# Binder design against a Clostridium outer surface protein

Target, outer surface protein from Clostridium: MKIIADISPKGFEYLGIKDMDLNKIKDIGIDVLRLDFGFTEEKIAEFTNNNMGIKIELNASTITKDFFNKLDKYNVNYKNIQACHNYYPRKDTGISESLFLKKNSMLKEIEVEISAFVPSLVGKRGPIYEGLPTIEKHRFMKPYLSAKHLFAMGVDNVFLRCNAI

Starting minibinder: NIQLHLVFKFPNLPPIILRIPEPVPPSLFIKIVRKIKKKAPDIEKAFNEINKKLKKEIDDPDEFLEALAKESLEAFLRIMRSKN

A model of the two together, with the target as the first chain:
Amino acid sequence: MKIIADISPKGFEYLGIKDMDLNKIKDIGIDVLRLDFGFTEEKIAEFTNNNMGIKIELNASTITKDFFNKLDKYNVNYKNIQACHNYYPRKDTGISESLFLKKNSMLKEIEVEISAFVPSLVGKRGPIYEGLPTIEKHRFMKPYLSAKHLFAMGVDNVFLRCNAI
Amino acid sequence: NIQLHLVFKFPNLPPIILRIPEPVPPSLFIKIVRKIKKKAPDIEKAFNEINKKLKKEIDDPDEFLEALAKESLEAFLRIMRSKN
């Protein structure tokens, strides 16, 4: 079982972690650190070279060619990166198939593992009734069919989100 | 606040991936992660047992996924609420 945490620069402050020390992240018991926004490309590259066994997760839905061009200027370890798309709670807020494939193409070039979401039907939150898909086209589609489509588009892992705590 | 999400990697569960999006209060975040790590063997065992049971009972893949997600979430919450 793996624990993925989305921790912003502010989140490091709230946790009392000085200098974004990944030793402290490992000590808490986190296996994967998701970097959604607010980090420089230099800092991201530094994080990919940690010796704590922490894997770095990027936001597959928001990355750009410009981001990777800037990231390549630093000593980045692409083998320690994974990417996960967003899920989108509101109707008509999911991404298009064409945008999804464009993002995936960039990630495939650097051989990064790609994850995405099918519609969720479990939990007691209003957005779950409209699904939590990555792709808008999948929102009201059966989860198994959505998953087959995601795998056909080159996704390595497909998730179904459940709310917990 | 840091939010905890139970994320199923399907069609083959386990392993289970727990995702913690911000925000969560810092003291609560650490306590929750520590408890998940302590309860991890029980959580994994419960999920494996549910998967095996439902594979025998349900042929329809979407019905199977819905039942698997529901029963796994219920088992997770029960284990996390345990005082032991």

Every structure and outcome here is a computed prediction, not an experimental measurement.

## Candidate 1: p.Lys31Pro

Binder Lys31, in helix 1, makes no lasting contact with the target. What p.Lys31Pro produces is tighter predicted binding, and this candidate becomes the running best.

Pro31 makes no lasting contact either, but the binder repositions. Its Asn1 hydrogen-bonds to target Ser8 and its Ile2 meets target Ile7, while its Leu4 leaves target Ile165 and its His5 loses hydrogen bonds to target Tyr87 and Arg161. Proline may act indirectly, by reshaping the helix.

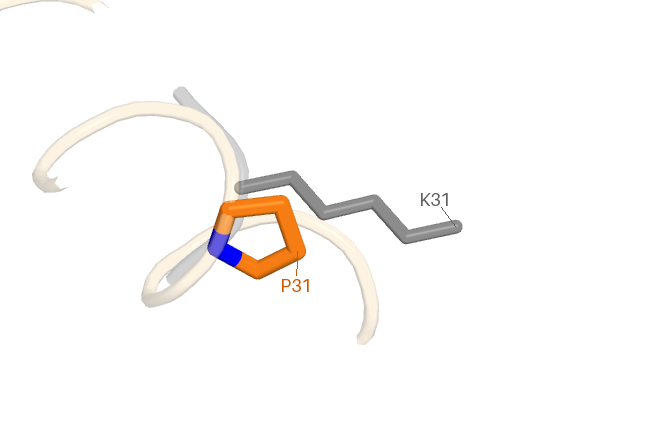
The p.Lys31Pro site, with the old side chain gray and the new orange; target residues, blue in close-ups, are too distant to appear here. The close-ups each come from a single predicted structure, whose polar contacts are dashed; the text counts only contacts that most of the models share.

## Candidate 2: p.Gln3Leu and p.Leu6Glu

In binder strand 1, Gln3 pairs with target Asp6 through backbone hydrogen bonding, and Leu6 rests against target Met1. In this variant, predicted recognition is far poorer than in the running best, which stands.

The binder shifts, pairing Leu3 with target Cys162 and placing Glu6 against target Asn157. Introducing charge at a hydrophobic contact may be costly, but neither change is tested alone.

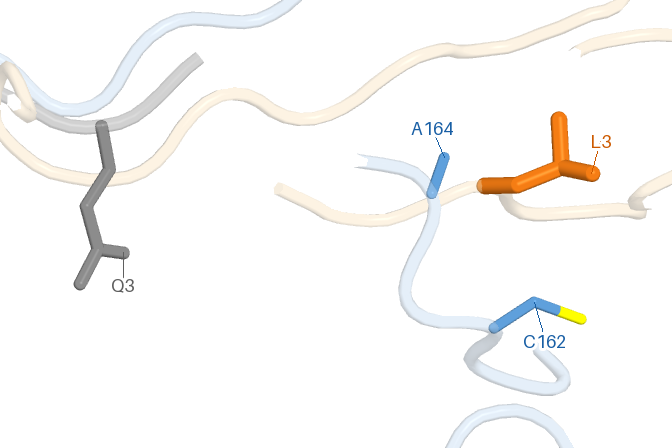
p.Gln3Leu with target Cys162 and Ala164, the old binder superimposed on the new pose.

## Candidate 3: p.Leu4Lys

Binder Leu4, in strand 1, lies against target Ile3. With p.Leu4Lys, predicted binding suffers greatly, and the change is dropped.

Lys4 only grazes target Ala164, and the binder's first residues lose target Ile7 and Ser8. A charged side chain probably suits the nonpolar surface of target Ile3 poorly.

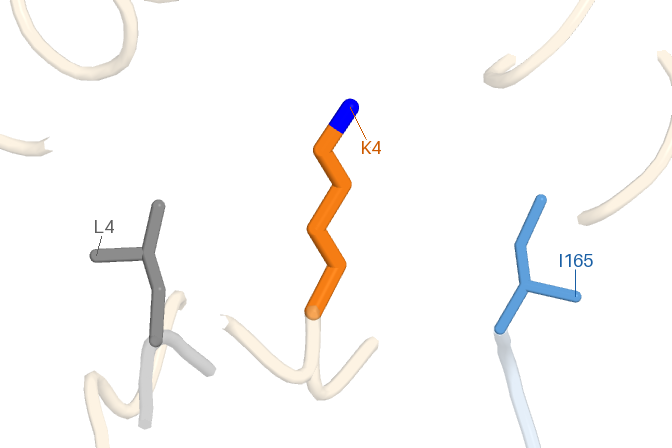
p.Leu4Lys with target Ile165, the old binder superimposed on the new pose.

## Candidate 4: p.Phe29Met

Binder Phe29, in helix 1, sits among target Ala5, Ile7, Leu15, Ile28 and Ile30. The change appears detrimental to predicted binding and is discarded.

Met29 retains only target Leu15, and the binder moves. A flexible chain seemingly cannot fill this hydrophobic patch as the broad ring does.

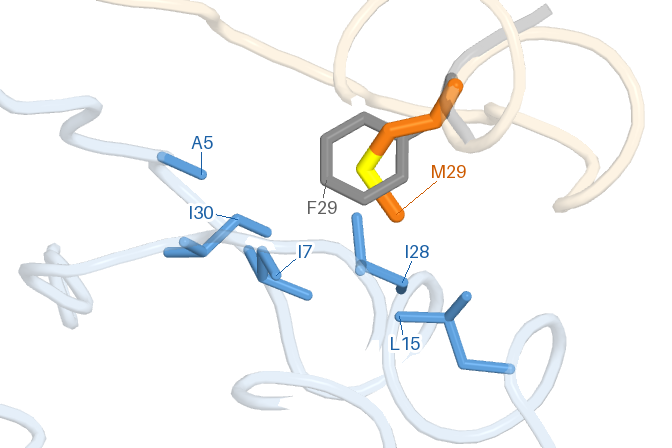
p.Phe29Met with target Ala5, Ile7, Leu15, Ile28 and Ile30.

## Candidate 5: p.Ile2Val and p.Ile43Val

Binder Ile2, in strand 1, touches target Ile7, Gly11 and Leu15; binder Ile43, in helix 1, touches target Met1. What the pair produces is weaker predicted binding, so neither change is kept.

Val2 merely brushes target Ile165, Val43 retains its partner, and binder Pro15 loses target Phe151 and Val158. Shorter side chains may loosen the packing, though their separate effects are unknown.

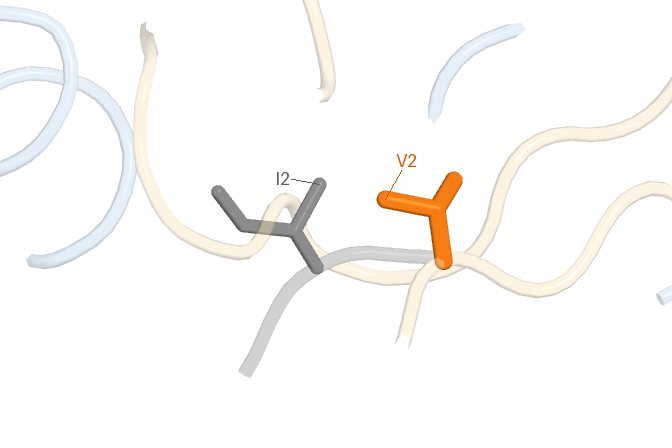
p.Ile2Val, the old binder superimposed on the new pose, with no target residue near enough to draw.

## Candidate 6: p.Leu4Met and p.His5Met

In binder strand 1, Leu4 touches target Ile3, while His5 packs against and pairs with target Ile4. In this variant, predicted recognition roughly equals that of the running best, which stands.

Met4 keeps its predecessor's contact, consistent with a hydrophobic preference there, and Met5 keeps the backbone pairing. Contacts with target Ile7 and Ser8 disappear here too, so their loss alone is unlikely to explain the earlier setbacks.

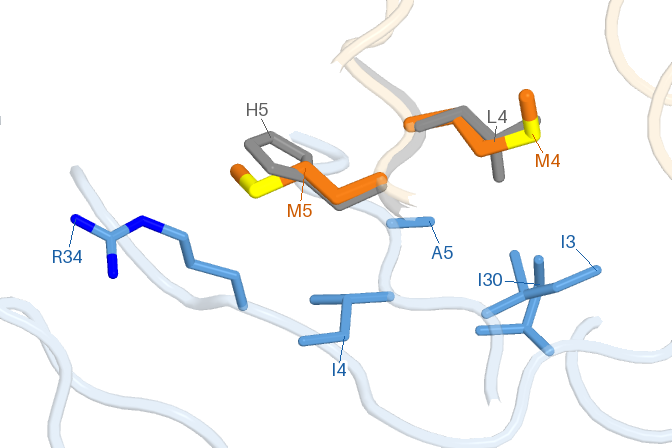
p.Leu4Met and p.His5Met with target Ile3, Ile4, Ala5, Ile30 and Arg34.

## Candidate 7: p.Pro15Asn

Binder Pro15, in a loop, touches target Phe151 and Asp156 and pairs with target Val158. With p.Pro15Asn, predicted binding is essentially unaffected, and proline stays.

Asn15 preserves the Phe151 and Val158 contacts and hydrogen-bonds to the backbone of target Asp156. That bond may only repay the cost of displacing water.

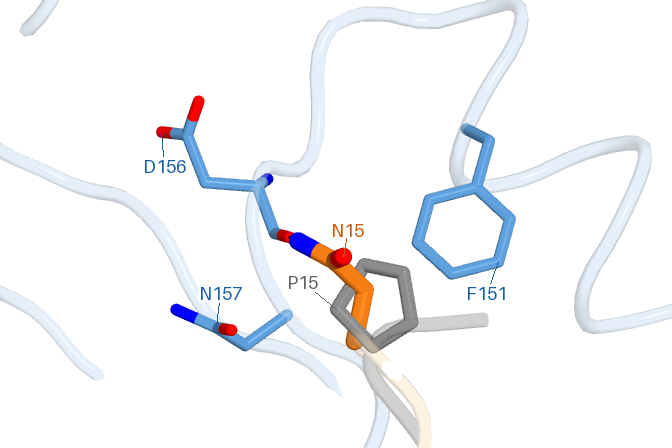
p.Pro15Asn with target Phe151, Asp156 and Asn157.

## Candidate 8: p.Leu65Ile and p.Leu73Phe

In binder helix 2, Leu65 meets target Tyr144 and Leu73 meets target Cys162. The pair appears inconsequential for predicted binding and is not retained.

Ile65 keeps its partner, while Phe73 spreads across target Val122, Cys162, Asn163 and Ala164. The contacts do not explain why wider coverage brings no gain.

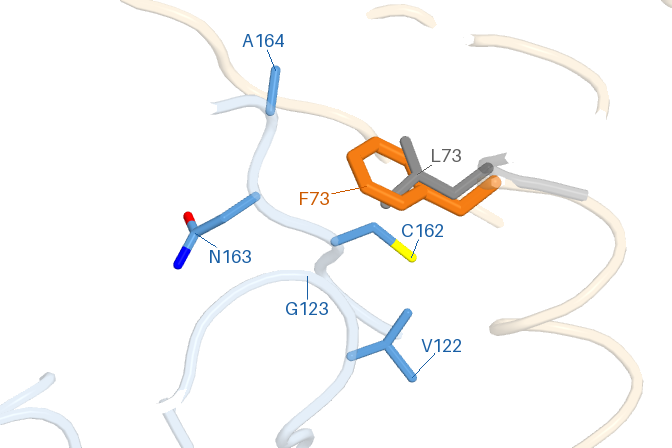
p.Leu73Phe with target Val122, Gly123, Cys162, Asn163 and Ala164.

## Candidate 9: p.Ile2Thr and p.Pro61Ala

Binder Ile2 contacts target Ile7, Gly11 and Leu15; binder Pro61, in helix 2, contacts target Tyr144. What these changes produce is practically unaltered predicted binding, and neither is adopted.

Thr2 keeps only target Leu15, and Ala61 still reaches the tyrosine. Full isoleucine packing at binder position 2 seems dispensable.

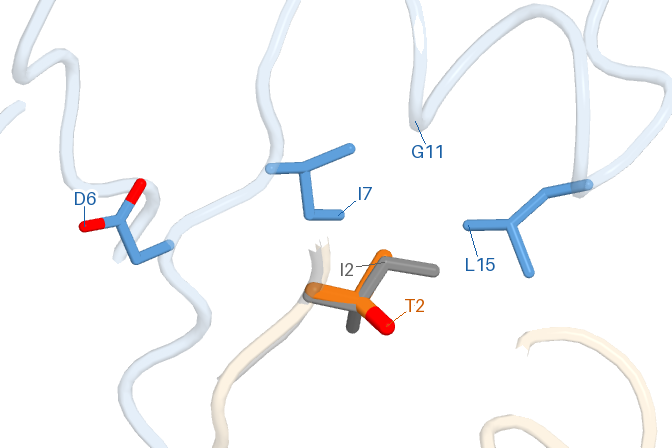
p.Ile2Thr with target Asp6, Ile7, Gly11 and Leu15.

## Candidate 10: p.Ile17Tyr and p.Ile20Tyr

In binder strand 2, Ile17 touches target Asn157 and Phe159 and pairs with target Val158 and Leu160; binder Ile20 touches target Cys162. In this variant, predicted recognition is comparable to that of the running best, which stands.

Both tyrosines preserve these contacts, and Tyr17 adds a hydrogen bond to target Asn157. Backbone pairing may matter more here than side-chain size.

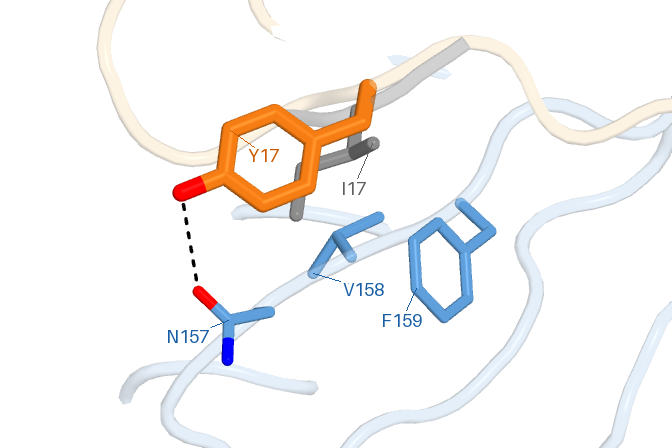
p.Ile17Tyr with target Asn157, Val158 and Phe159.

## Candidate 11: p.Ile2Glu

Binder Ile2, against target Ile7, Gly11 and Leu15, now becomes acidic. With p.Ile2Glu, predicted binding is largely unaffected, and isoleucine stays.

Glu2 touches target Ile7 and Gly11 and hydrogen-bonds to target Ser8, which binder Asn1 releases. These polar interactions may offset each other.

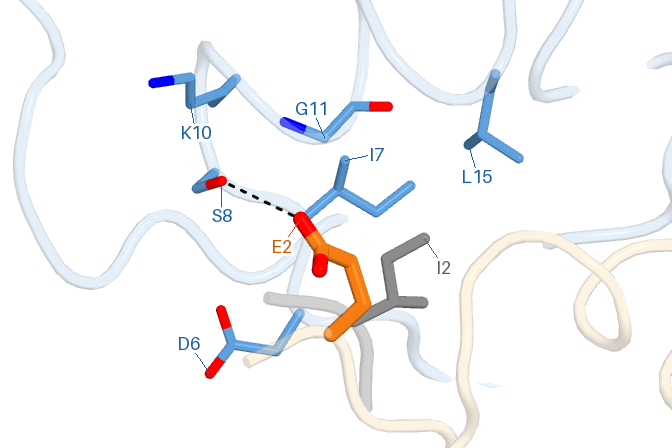
p.Ile2Glu with target Asp6, Ile7, Ser8, Lys10, Gly11 and Leu15.

## Candidate 12: p.Ile17Tyr and p.Asp42Lys

Binder Ile17 lies along target Asn157 to Leu160, whereas binder Asp42, in helix 1, has no persistent target partner. The pair appears inconsequential for predicted binding and is set aside.

Tyr17 again keeps the pairing and hydrogen-bonds to target Asn157. Lys42 stays off the interface, probably explaining why the charge reversal is tolerated.

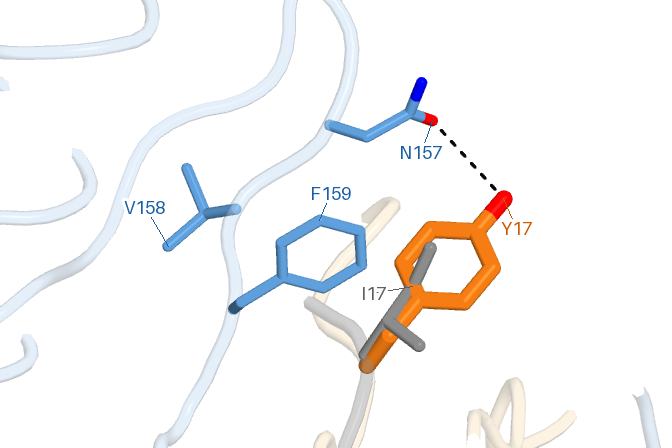
p.Ile17Tyr beside target Asn157, Val158 and Phe159.

## Candidate 13: p.Phe8His and p.Leu65Ala

Binder Phe8, in strand 1, rests on target Met1, and binder Leu65 on target Tyr144. What the pair produces is weaker predicted binding, so both changes are dropped.

His8 instead pairs with target Leu160, which Ala65 only skims after losing the tyrosine. Both changes remove hydrophobic surface, and either could be responsible.

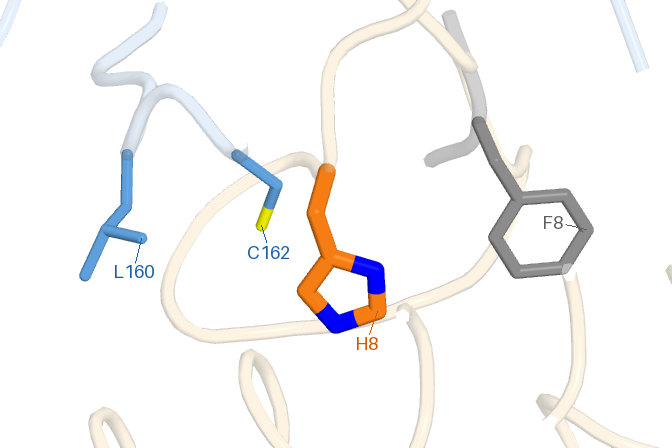
p.Phe8His with target Leu160 and Cys162, the old binder superimposed on the new pose.

## Candidate 14: p.Pro21Ser and p.Ala69Met

Binder Pro21, in strand 2, touches target Arg161; binder Ala69, in helix 2, scarcely reaches target Leu121, Val122 and Cys162. In this variant, predicted recognition is improved, and it becomes the running best.

Ser21 pairs with target Cys162 and Ala164, while Met69 settles against target Val122, Leu160 and Cys162. Serine supplies the backbone NH that proline lacks, and methionine offers longer nonpolar reach. Either or both may account for the gain.

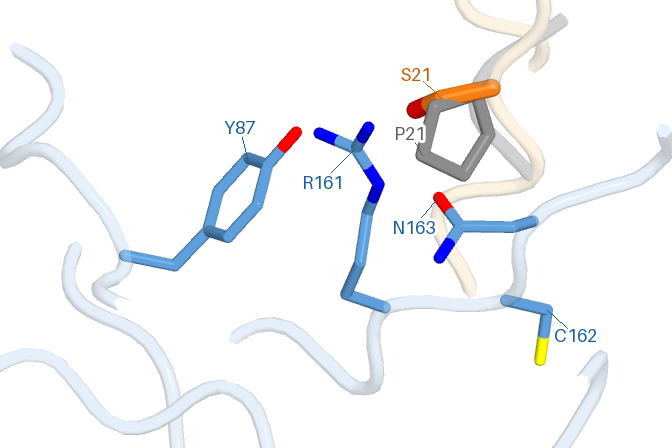
p.Pro21Ser with target Tyr87, Arg161, Cys162 and Asn163.

## Candidate 15: p.Arg34Phe and p.Glu44Trp

In binder helix 1, Arg34 brushes target Asp27 and Ile28, while Glu44 touches target Met1 and hydrogen-bonds to its backbone. With these changes, predicted binding is essentially unaffected, and neither is kept.

Phe34 finds no stable partner, and Trp44 only grazes target Met1. The original contacts are probably peripheral.

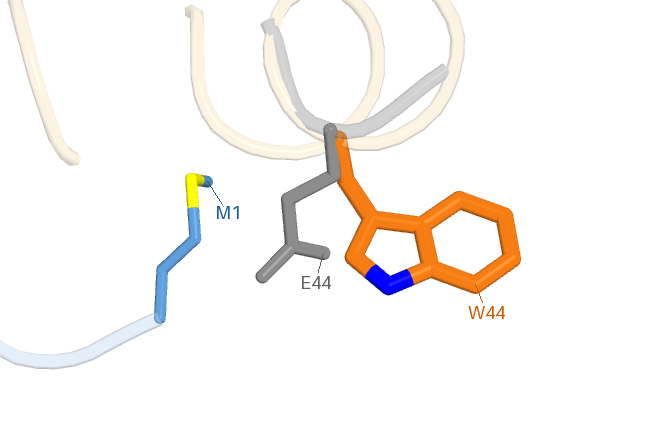
p.Glu44Trp with target Met1.

## Candidate 16: p.Gln3Met and p.Arg19Lys

Binder Gln3 pairs with target Asp6. Binder Arg19, in strand 2, forms a salt bridge with target Glu57 near the like-charged target Arg34, touches target Phe117 and Phe159, and pairs with target Leu160 and Cys162. The changes appear inconsequential for predicted binding and are not adopted.

Both positions keep their backbone pairing. Lys19 retains the aromatic contacts and adds target Arg161, but loses the salt bridge along with the nearby repulsion, effects that may cancel.

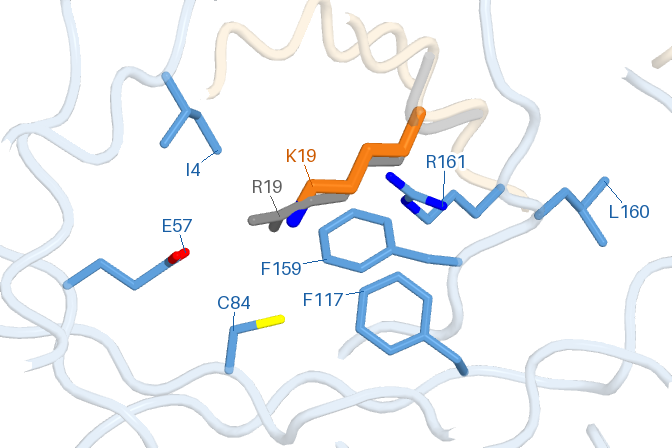
p.Arg19Lys with target Ile4, Glu57, Cys84, Phe117, Phe159, Leu160 and Arg161.

## Candidate 17: p.Leu65Phe

Binder Leu65 now contacts target Pro143 and Tyr144. What p.Leu65Phe produces is much the same predicted binding, so leucine stays.

Phe65 touches target Tyr144 and Leu160, while binder Leu73 loses target Val122 and Ala164. The ring seems to redistribute packing without improving it.

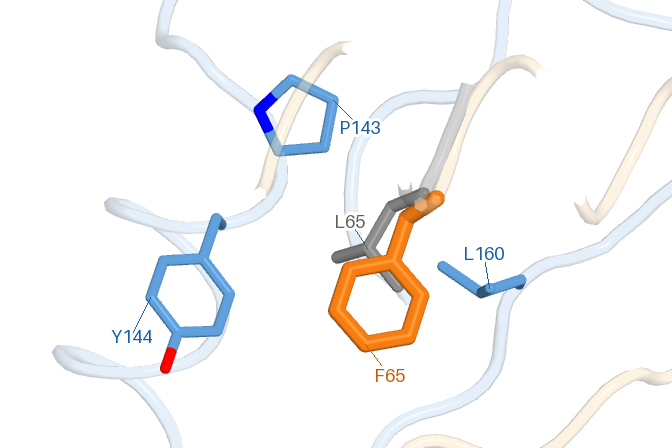
p.Leu65Phe with target Pro143, Tyr144 and Leu160.

## Candidate 18: p.Arg19His

Binder Arg19 lies against target Phe117 and Phe159 and bridges to target Glu57. In the p.Arg19His variant, predicted recognition about equals that of the running best, which stands.

His19 keeps the aromatic contacts and backbone pairing and adds target Arg161. Both charge interactions vanish, again suggesting that the salt bridge offers little net benefit.

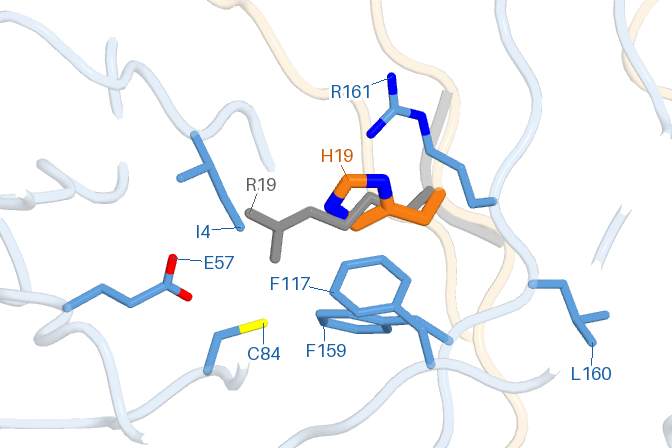
p.Arg19His with target Ile4, Glu57, Cys84, Phe117, Phe159, Leu160 and Arg161.

## The resulting design

The overall best is candidate 14, carrying p.Pro21Ser, p.Lys31Pro and p.Ala69Met. It is predicted to bind far better than the starting design, and its interface is modelled with confidence.

Final sequence: NIQLHLVFKFPNLPPIILRISEPVPPSLFIPIVRKIKKKAPDIEKAFNEINKKLKKEIDDPDEFLEALMKESLEAFLRIMRSKN

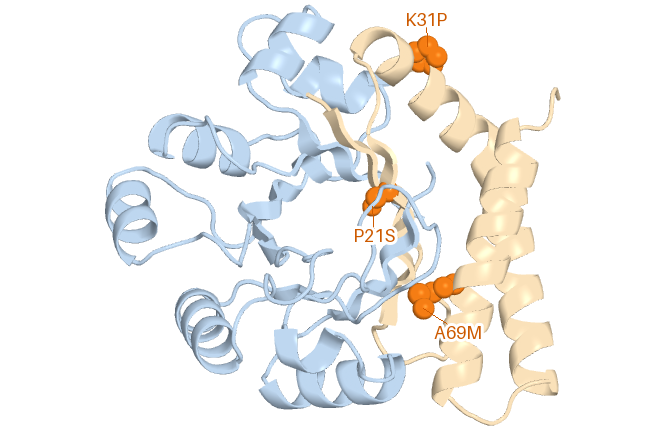
The final complex, target pale blue and binder pale orange, with side chains that differ from the start as orange spheres.

## What the target wants from a binder

The predictions favor backbone pairing of binder strand 1 along target Lys2 to Ser8, and of binder positions 15 to 21 along target Val158 to Ala164. Side chains at binder positions 5, 15, 17 and 19 can vary when that pairing survives.

They also favor hydrophobic support from the binder: phenylalanine at 29 for the patch around target Leu15 and Ile28, leucine or methionine at 4, and a bulky nonpolar residue at 65 for target Tyr144. Binder Ser21 and Met69 are favored as a pair, and binder Pro31 apparently helps indirectly.

The predictions disfavor lysine at binder position 4 and methionine at 29, as well as the combinations p.Gln3Leu with p.Leu6Glu, p.Ile2Val with p.Ile43Val, and p.Phe8His with p.Leu65Ala. Each shrinks a hydrophobic contact residue or makes it polar. The added aromatic rings and side-chain hydrogen bonds tried here bring no clear predicted gain.